Fitting a minibinder to a RES domain-containing protein

This site on a RES domain-containing protein from an unclassified Janthinobacterium poses a mixed chemical problem: oily side chains lie exposed on helices, close to charged glutamates and arginines. A binder has to cover the former without stranding the latter away from water or a partner. All structures and binding outcomes here are computed predictions, not measurements.

Target sequence: MTPTNSMHSICDFPRQFYHGSSELFTQFEYRRCASNPIFGRGIYLTQEHEVARCYYRPGGAIYRVEVNADPRYTINLETTIADQSDEARLRIQFLLGEAGKQMPPQTTKAWDALNSVLDVMTLNQRNFRLGALGVWMIYGHMPASCHSGRCDNGVHYVLLRESTVSSLAPINI

Starting binder, a helical protein of 65 residues: MKFFDFLLKLFIEYAEALKEEFDKKEFKKNLNRFYKFMVKYIKEYGGKYAPKVVKKLKKIYKRFI

Predicted structure:
Amino acid sequence: MTPTNSMHSICDFPRQFYHGSSELFTQFEYRRCASNPIFGRGIYLTQEHEVARCYYRPGGAIYRVEVNADPRYTINLETTIADQSDEARLRIQFLLGEAGKQMPPQTTKAWDALNSVLDVMTLNQRNFRLGALGVWMIYGHMPASCHSGRCDNGVHYVLLRESTVSSLAPINI
Amino acid sequence: MKFFDFLLKLFIEYAEALKEEFDKKEFKKNLNRFYKFMVKYIKEYGGKYAPKVVKKLKKIYKRFI
Repeated sequence: MTPTNSMHSICDFPRQFYHGSSELFTQFEYRRCASNPIFGRGIYLTQEHEVARCYYRPGGAIYRVEVNADPRYTINLETTIADQSDEARLRIQFLLGEAGKQMPPQTTKAWDALNSVLDVMTLNQRNFRLGALGVWMIYGHMPASCHSGRCDNGVHYVLLRESTVSSLAPINI
Repeated sequence: MKFFDFLLKLFIEYAEALKEEFDKKEFKKNLNRFYKFMVKYIKEYGGKYAPKVVKKLKKIYKRFI
């Protein structure tokens, strides 16, 4: 029996990740972060060093990233609204409500619920609003229809609030 | 009641984030949309506390616009 959420319990939520970059920096700046057409703007983290290496370029680094924030304020894109924490469900409800959307059935995947707002806002605007509502991370696998190779492997963790980073250190390739 | 105090705090923090991201016109438009949703939400789920919480929310909203 899974006592909290479908992917990670509060106790088991990952705290350490990798981030590959073409740049050297000492701290993240959310507004300078990359965007992609699938998950939107955010700080892209992975548990797989090989995936982080895909984004590394000479002149940059692969970083070890530690986060320190409450996992109840994350959204697992691959599971249903019902599987999210009470805190996350409330923020989904508020995002949708501001966009003029009704909450769908609780058996709806969070991915689909969050994407329902994209007819009235951009993906980057959605991510910004989630962060402003207190959601510091969204995560999931690249959808099969969008998976293009090994650099899309594994769970993609997208930080929406840079203040949750407790440690950022370049590591040897 | 502490849930409603949380909602009011969340509204303030969201409004401040929007103010930093959007110009004045877009800020007011977006905050008004969220305010209207929050009023509807509080009326639907707030029970006997709804009138008091809505009154407080309106006062906070007025400070931003």

Each mutant is compared with the baseline, the best design so far. Edits are always to the binder. Arg31 and all residues numbered above 65 are the target's, and every other residue named is the binder's.

At the start, Phe3 grazes the target's Leu90, Leu18 rests on Phe128, and Phe37 covers Phe94, Gly97 and Glu98. Would changing Phe3 to Tyr, Leu18 to Tyr and Phe37 to His improve on the baseline?

Prediction: No, a large setback. No reliable bound arrangement emerges. The smaller, more polar histidine may cover Phe94 poorly, but the three edits cannot be separated.

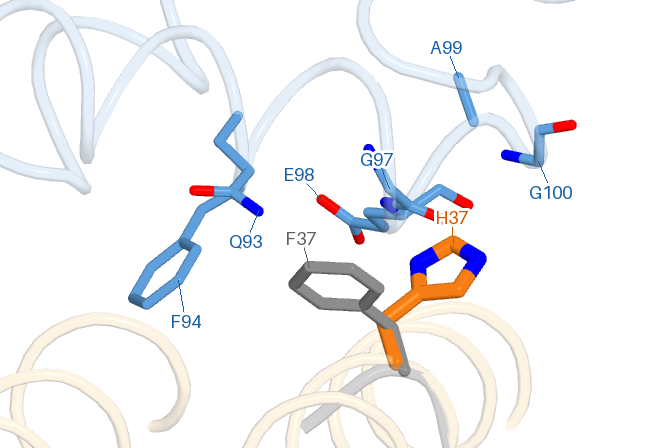
Phe37 to His, overlaid on the earlier pose near target Phe94, Gly97 and Glu98, with the old side chain gray, the new one orange and target residues blue. These views use one predicted model apiece and draw its polar contacts as dashes; the text goes by what most predictions agree on, which may be fewer bonds.

Asn30 hydrogen-bonds to Arg129, while Phe37, further along the binder's second helix, lies over Phe94, Gly97 and Glu98. Is the interaction likely to be reinforced by Asn30 to Trp and Phe37 to Tyr?

Prediction: Yes, likely reinforced. Trp30 spreads across Glu98, Val120, Met121 and Arg129. Tyr37 keeps a ring on Phe94 and Gly97 and adds a hydrogen bond to Gln93. Nearby, Phe22 reaches Arg129 and Arg33 bonds to the backbone of Ala99. Broader coverage and new hydrogen bonds may both help. Both edits enter the baseline.

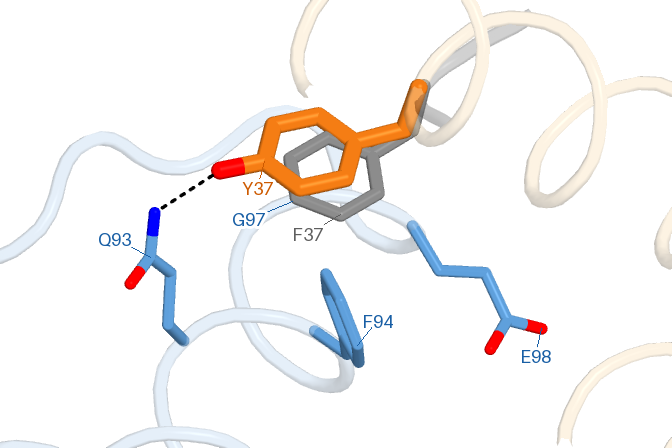
Phe37 to Tyr, with target Gln93, Phe94, Gly97 and Glu98.

Tyr14 hydrogen-bonds to Glu98 and nestles against Arg129, Ala132 and Leu133. Phe22, in a loop, touches Arg129, and Tyr37 spans Gln93, Phe94 and Gly97. Do Tyr14 to Asn, Phe22 to Glu and Tyr37 to Leu reduce binding?

Prediction: Yes, sharply. The binder can no longer be placed with confidence. Removing three aromatic rings probably strips away too much contact surface.

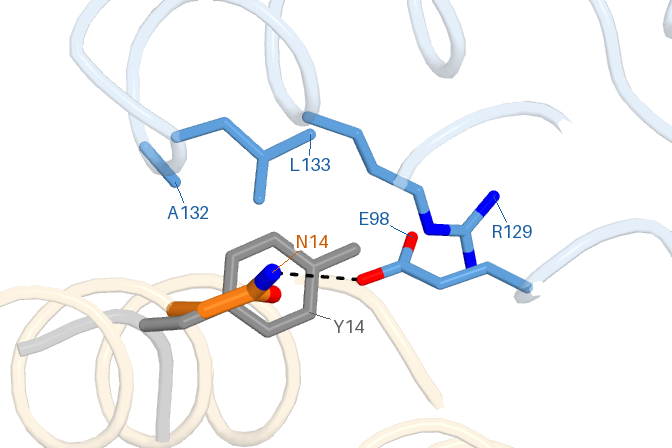
Tyr14 to Asn, with target Glu98, Arg129, Ala132 and Leu133.

Phe22 leans on Arg129, and Phe34, in the second helix, sits among Phe94, Glu98 and Leu133. How is the favourability of binding affected by Phe22 to Met and Phe34 to Tyr?

Prediction: It goes down steeply. Met22 hardly reaches Arg129, and Tyr34 retains only Glu98. A hydroxyl may be unwelcome between the oily Phe94 and Leu133, although losing the loop's ring could also matter.

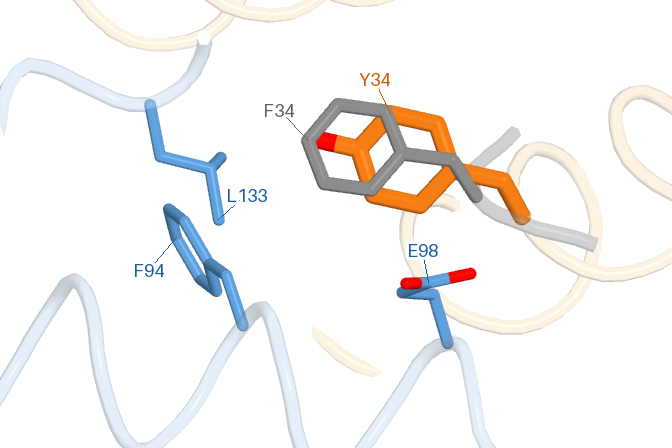
Phe34 to Tyr, with target Phe94, Glu98 and Leu133.

Phe6, in the first helix, lies against Leu90 and Arg91, and Trp30 covers Glu98, Val120, Met121 and Arg129. What are Phe6 to Tyr and Trp30 to Asn likely to do to binding?

Prediction: Likely nothing much, so the baseline stays. Tyr6 keeps Leu90 and hydrogen-bonds to Arg91, and Asn30 recovers its bond to Arg129, while Arg33 loses its bonds to the target backbone. The gains may offset the losses, or neither edit may matter greatly.

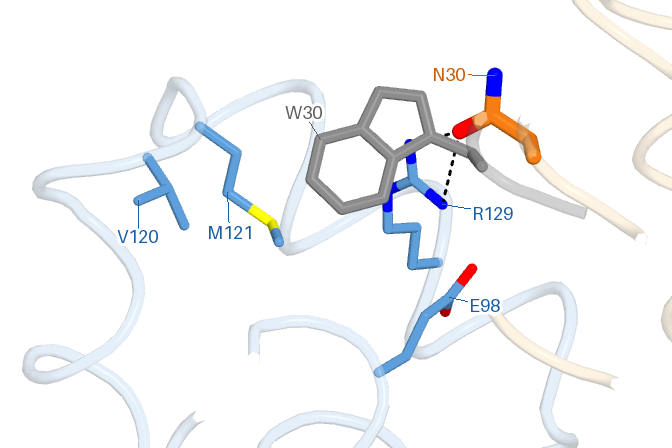
Trp30 to Asn, with target Glu98, Val120, Met121 and Arg129.

In the baseline, Phe3 meets Leu90, Leu7 meets Phe94, and Tyr41 lies across Leu90, Gln93 and Phe94. What do Phe3 to His, Leu7 to Val and Tyr41 to Asn do to binding?

Prediction: They weaken it greatly. Val7 still reaches Phe94, but His3 only brushes Leu90 and Asn41 only brushes Gln93. Smaller side chains probably leave this end of the hydrophobic patch poorly covered.

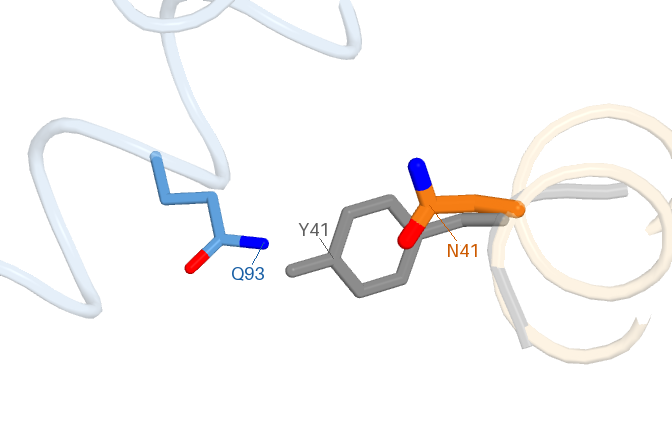
Tyr41 to Asn near target Gln93, with the old binder overlaid on the new pose.

Tyr14 and Tyr37 each lay a ring on the target while hydrogen-bonding, to Glu98 and Gln93 respectively. Would a mutant with Tyr14 to Arg and Tyr37 to Asn be an improvement?

Prediction: No, a major setback, with no dependable complex. Arginine could in principle pair with Glu98, but neither replacement is likely to reproduce the packing of a tyrosine ring.

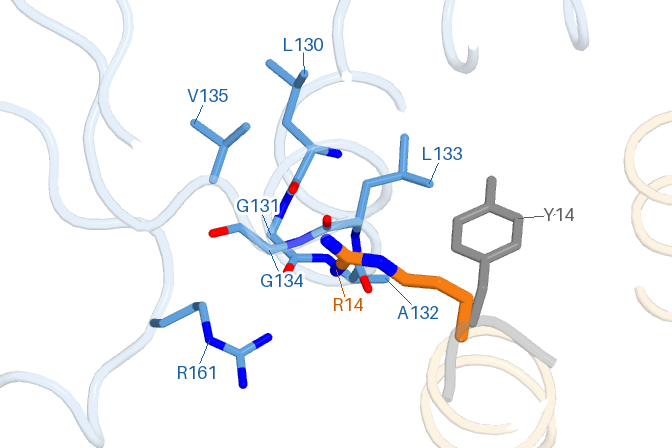
Tyr14 to Arg, overlaid on the earlier pose, with target residues including Ala132, Leu133 and Arg161.

Phe6 contacts Leu90 and Arg91, Glu20 skims the target's Arg31, and Tyr49, in the third helix, has no lasting target contact. Are Phe6 to Arg, Glu20 to Lys and Tyr49 to Lys likely to reinforce the interaction?

Prediction: Yes, likely reinforced. Arg6 forms a salt bridge with Glu87, and Met38 settles against Phe94. Lys20 remains marginal and Lys49 stays off the target. The new charge pair is the most plausible cause, though it is not tested alone. All three edits join the baseline.

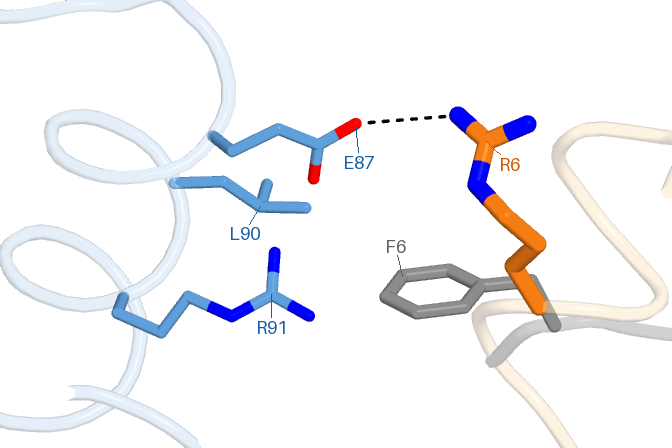
Phe6 to Arg, with target Glu87, Leu90 and Arg91.

Trp30 now rests on Glu98, Met121 and Arg129, and Met38, on the same helix, touches Phe94. Do Trp30 to Glu and Met38 to Leu reduce binding?

Prediction: Yes, by a wide margin. Glu30 forms a salt bridge with Arg129 but sits close to the negative Glu98, which may cancel the benefit. Leu38 still touches Phe94, yet Leu10 loses Leu133 and Tyr14 loses packing against Glu98 and Arg129, suggesting a wider loosening.

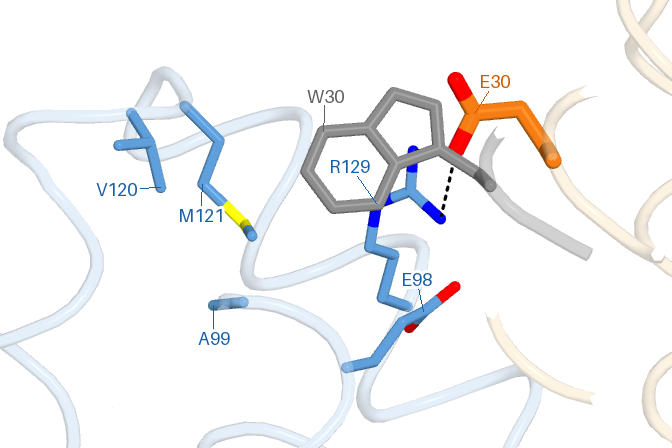
Trp30 to Glu, with target Glu98, Met121 and Arg129.

Lys58, in the third helix, makes no stable contact with the target. How does the favourability of binding respond when Lys58 to Arg accompanies the same Trp30 to Glu and Met38 to Leu?

Prediction: It falls far below the baseline's. Glu30 again lies between attraction and repulsion, and the same packing is lost. Exchanging positive residues away from the interface appears to change little.

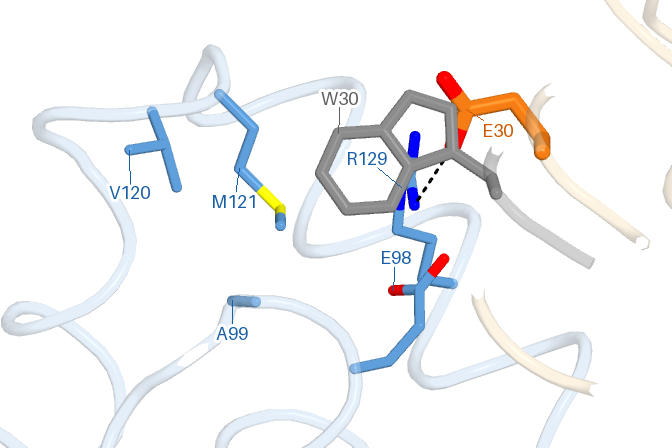
Trp30 to Glu, with target Glu98, Ala99, Val120, Met121 and Arg129.

Leu7 presses on Phe94, whereas Glu13 and Lys55 have no consistent target partner. What are Leu7 to Val, Glu13 to Asp and Lys55 to Arg likely to do to binding?

Prediction: Likely diminish it greatly. Val7 keeps Phe94, Asp13 just grazes Ala132, and Arg55 stays clear. However, Leu10 loses Leu133, Phe22 loses Arg129 and Trp30 loses Met121. Valine and aspartate both suit helices less well than the residues they replace, so the first helix may sit differently.

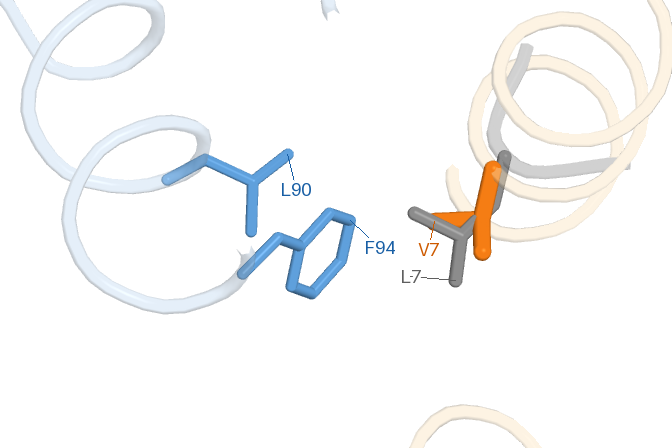
Leu7 to Val, with target Leu90 and Phe94.

Leu10 bridges Phe94 and Leu133, Tyr45 brushes Gln93, and Lys48 lies in a loop off the interface. What do Leu10 to Ile, Tyr45 to Asn and Lys48 to Pro do to binding?

Prediction: They weaken it. Ile10 keeps Phe94 but trades Leu133 for Arg91, and Phe3 slips off Leu90. Neither Asn45 nor Pro48 engages the target. Isoleucine branches nearer the backbone than leucine, which may keep it from spanning the patch.

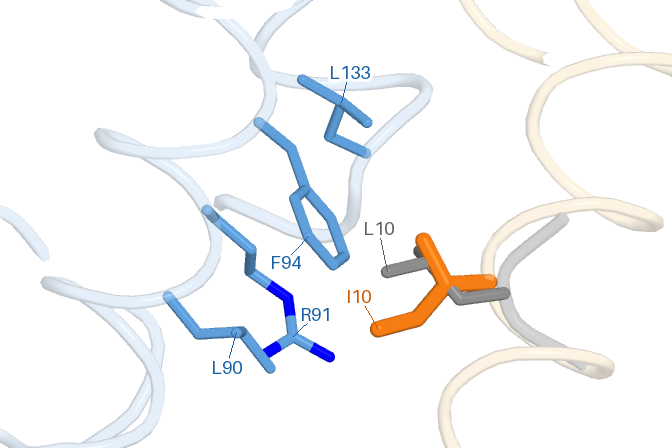
Leu10 to Ile, with target Leu90, Arg91, Phe94 and Leu133.

Tyr14 bonds to Glu98, Glu21 pairs with the target's Arg31 and touches Phe128, and Trp30 covers Glu98, Met121 and Arg129. Would Tyr14 to Leu, Glu21 to Tyr and Trp30 to Gln improve the design?

Prediction: No, a severe setback. No convincing binding position is found. Giving up a hydrogen bond, a salt bridge and two well-placed aromatic side chains together is probably too costly.

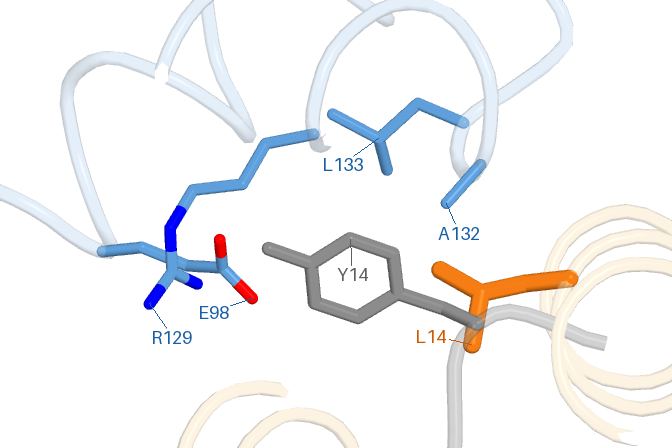
Tyr14 to Leu, with target Glu98, Arg129, Ala132 and Leu133.

Leu10 touches Phe94 and Leu133, while Lys62, in the third helix, has no regular target contact. Is the interaction likely to be reinforced by Leu10 to Ile and Lys62 to Glu?

Prediction: No, likely undermined. Ile10 again exchanges Leu133 for Arg91, and Glu62 stays off the target. The same shift with a different companion edit points toward side-chain shape at position 10.

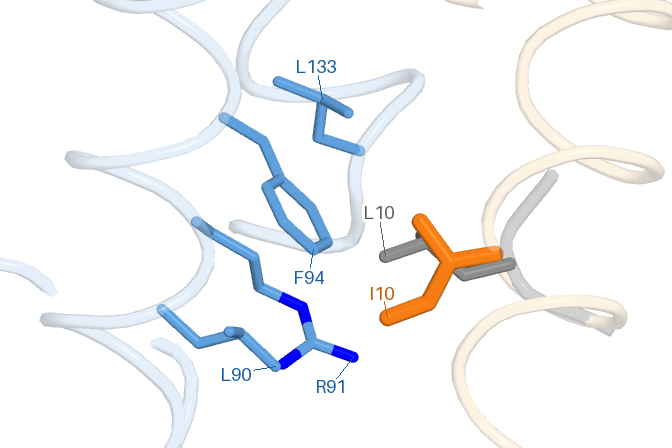
Leu10 to Ile, beside target Leu90, Arg91, Phe94 and Leu133.

Leu10 sits on Phe94 and Leu133, Glu21 meets the target's Arg31 and Phe128, and Trp30 lies over Glu98, Met121 and Arg129. Do Leu10 to Asp, Glu21 to Asn and Trp30 to Tyr reduce binding?

Prediction: Yes, drastically, leaving no trustworthy bound structure. Burying aspartate's charge against oily residues is likely expensive, and neutral asparagine cannot preserve the salt bridge.

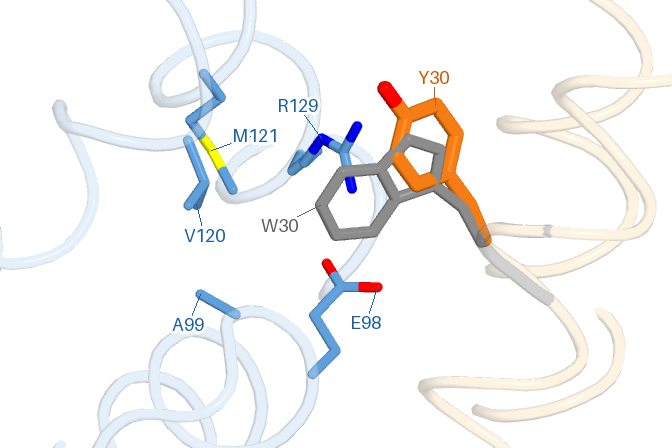
Trp30 to Tyr, overlaid on the earlier pose, with target Glu98, Met121 and Arg129.

Along the first helix, Leu7 contacts Phe94, Lys9 has no firm target partner, and Leu10 contacts Phe94 and Leu133. How is the favourability of binding affected by Leu7 to Ile, Lys9 to Gln and Leu10 to Ile?

Prediction: It goes down. Ile7 adds Leu90 and Gln9 stays uninvolved, but Ile10 once more takes Arg91 in place of Leu133. Tyr37 also loses packing against Gln93, and Tyr41 against Leu90. The recurring change at position 10 is the likeliest cause.

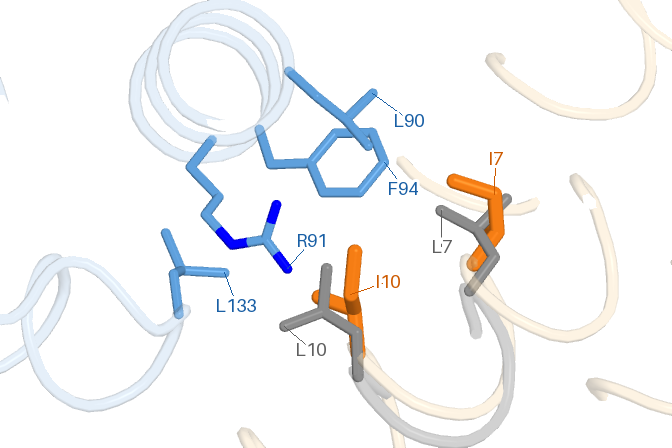
Leu10 to Ile and Leu7 to Ile, with target Leu90, Arg91, Phe94 and Leu133.

Met38 lies against Phe94, and Lys43, on the same helix, has no persistent target contact. What are Met38 to Leu and Lys43 to Arg likely to do to binding?

Prediction: Likely diminish it greatly. Leu38 keeps Phe94 and Arg43 stays clear. Tyr14 loses packing against Arg129 and Tyr37 against Gln93, while Phe22 gains Phe128. These modest shifts do not explain so large a drop. Perhaps flexible methionine fits where branched leucine disturbs its neighbours.

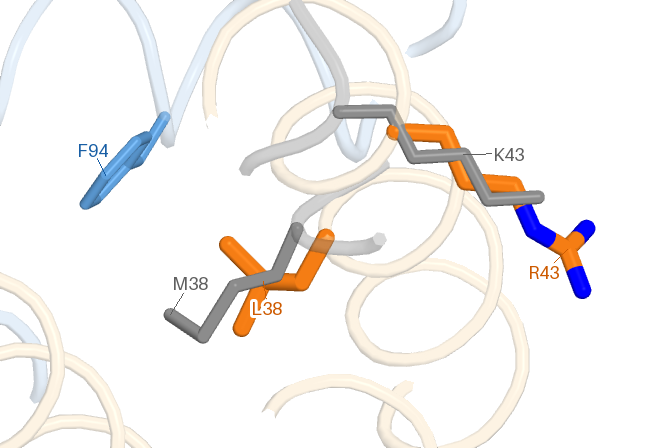
Met38 to Leu and Lys43 to Arg, with target Phe94.

Glu16, in the first helix, does not steadily engage the target, while Trp30 rests on Glu98, Met121 and Arg129. What do Glu16 to Arg and Trp30 to Glu do to binding?

Prediction: They weaken it. Arg16 finds no target partner, and Glu30 again pairs with Arg129 at the probable cost of repelling Glu98. The loss is milder than when Glu30 comes with Leu38, suggesting that Leu38 contributes to those larger drops.

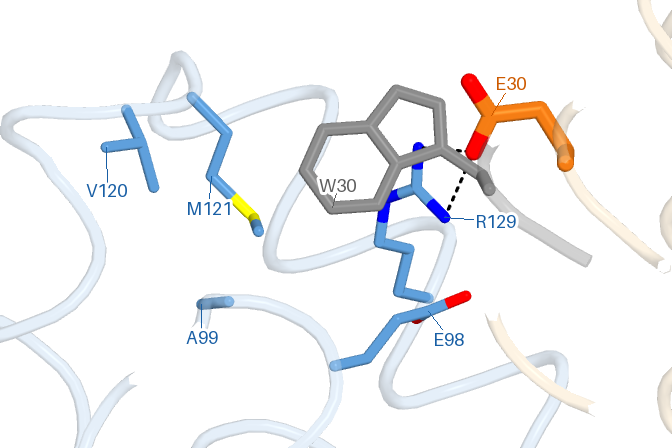
Trp30 to Glu, beside target Glu98, Val120, Met121 and Arg129.

The best design overall carries Phe6 to Arg, Glu20 to Lys, Asn30 to Trp, Phe37 to Tyr and Tyr49 to Lys. It is predicted to bind far better than the start, with a confidently modelled interface.

Final sequence: MKFFDRLLKLFIEYAEALKKEFDKKEFKKWLNRFYKYMVKYIKEYGGKKAPKVVKKLKKIYKRFI

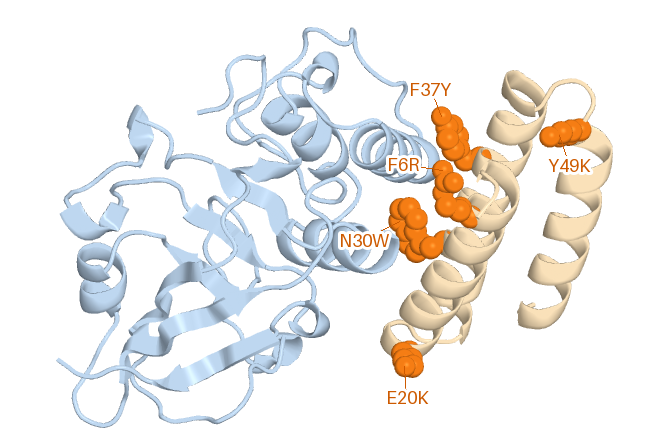
The final complex, with the target pale blue, the binder pale orange and side chains that differ from the start as orange spheres.

What does this target want from a binder? The predictions favour a closely fitted hydrophobic cover over its Leu90, Phe94 and Leu133, supplied by the binder's Phe3, Leu7, Leu10, Phe34, Met38 and Tyr41. They favour tyrosines at 14 and 37, whose rings pack while their hydroxyls can bond to Glu98 and Gln93. At the rim they favour complementary charges, with Arg6 facing the target's Glu87 and Glu21 facing its Arg31, while Arg33 bonds to the target backbone. Tryptophan suits position 30, though asparagine does about as well when accompanied by Tyr6.

Because every mutant combines edits, what to avoid is an inference. The predictions disfavour designs that lose the rings at 14, 37 or 41, add polarity at 10 or 34, or place glutamate at 30 beside the target's Glu98. They also repeatedly disfavour those with valine at 7, isoleucine at 10 or leucine at 38, so around Phe94 a side chain seems to need a matching shape as well as an oily surface.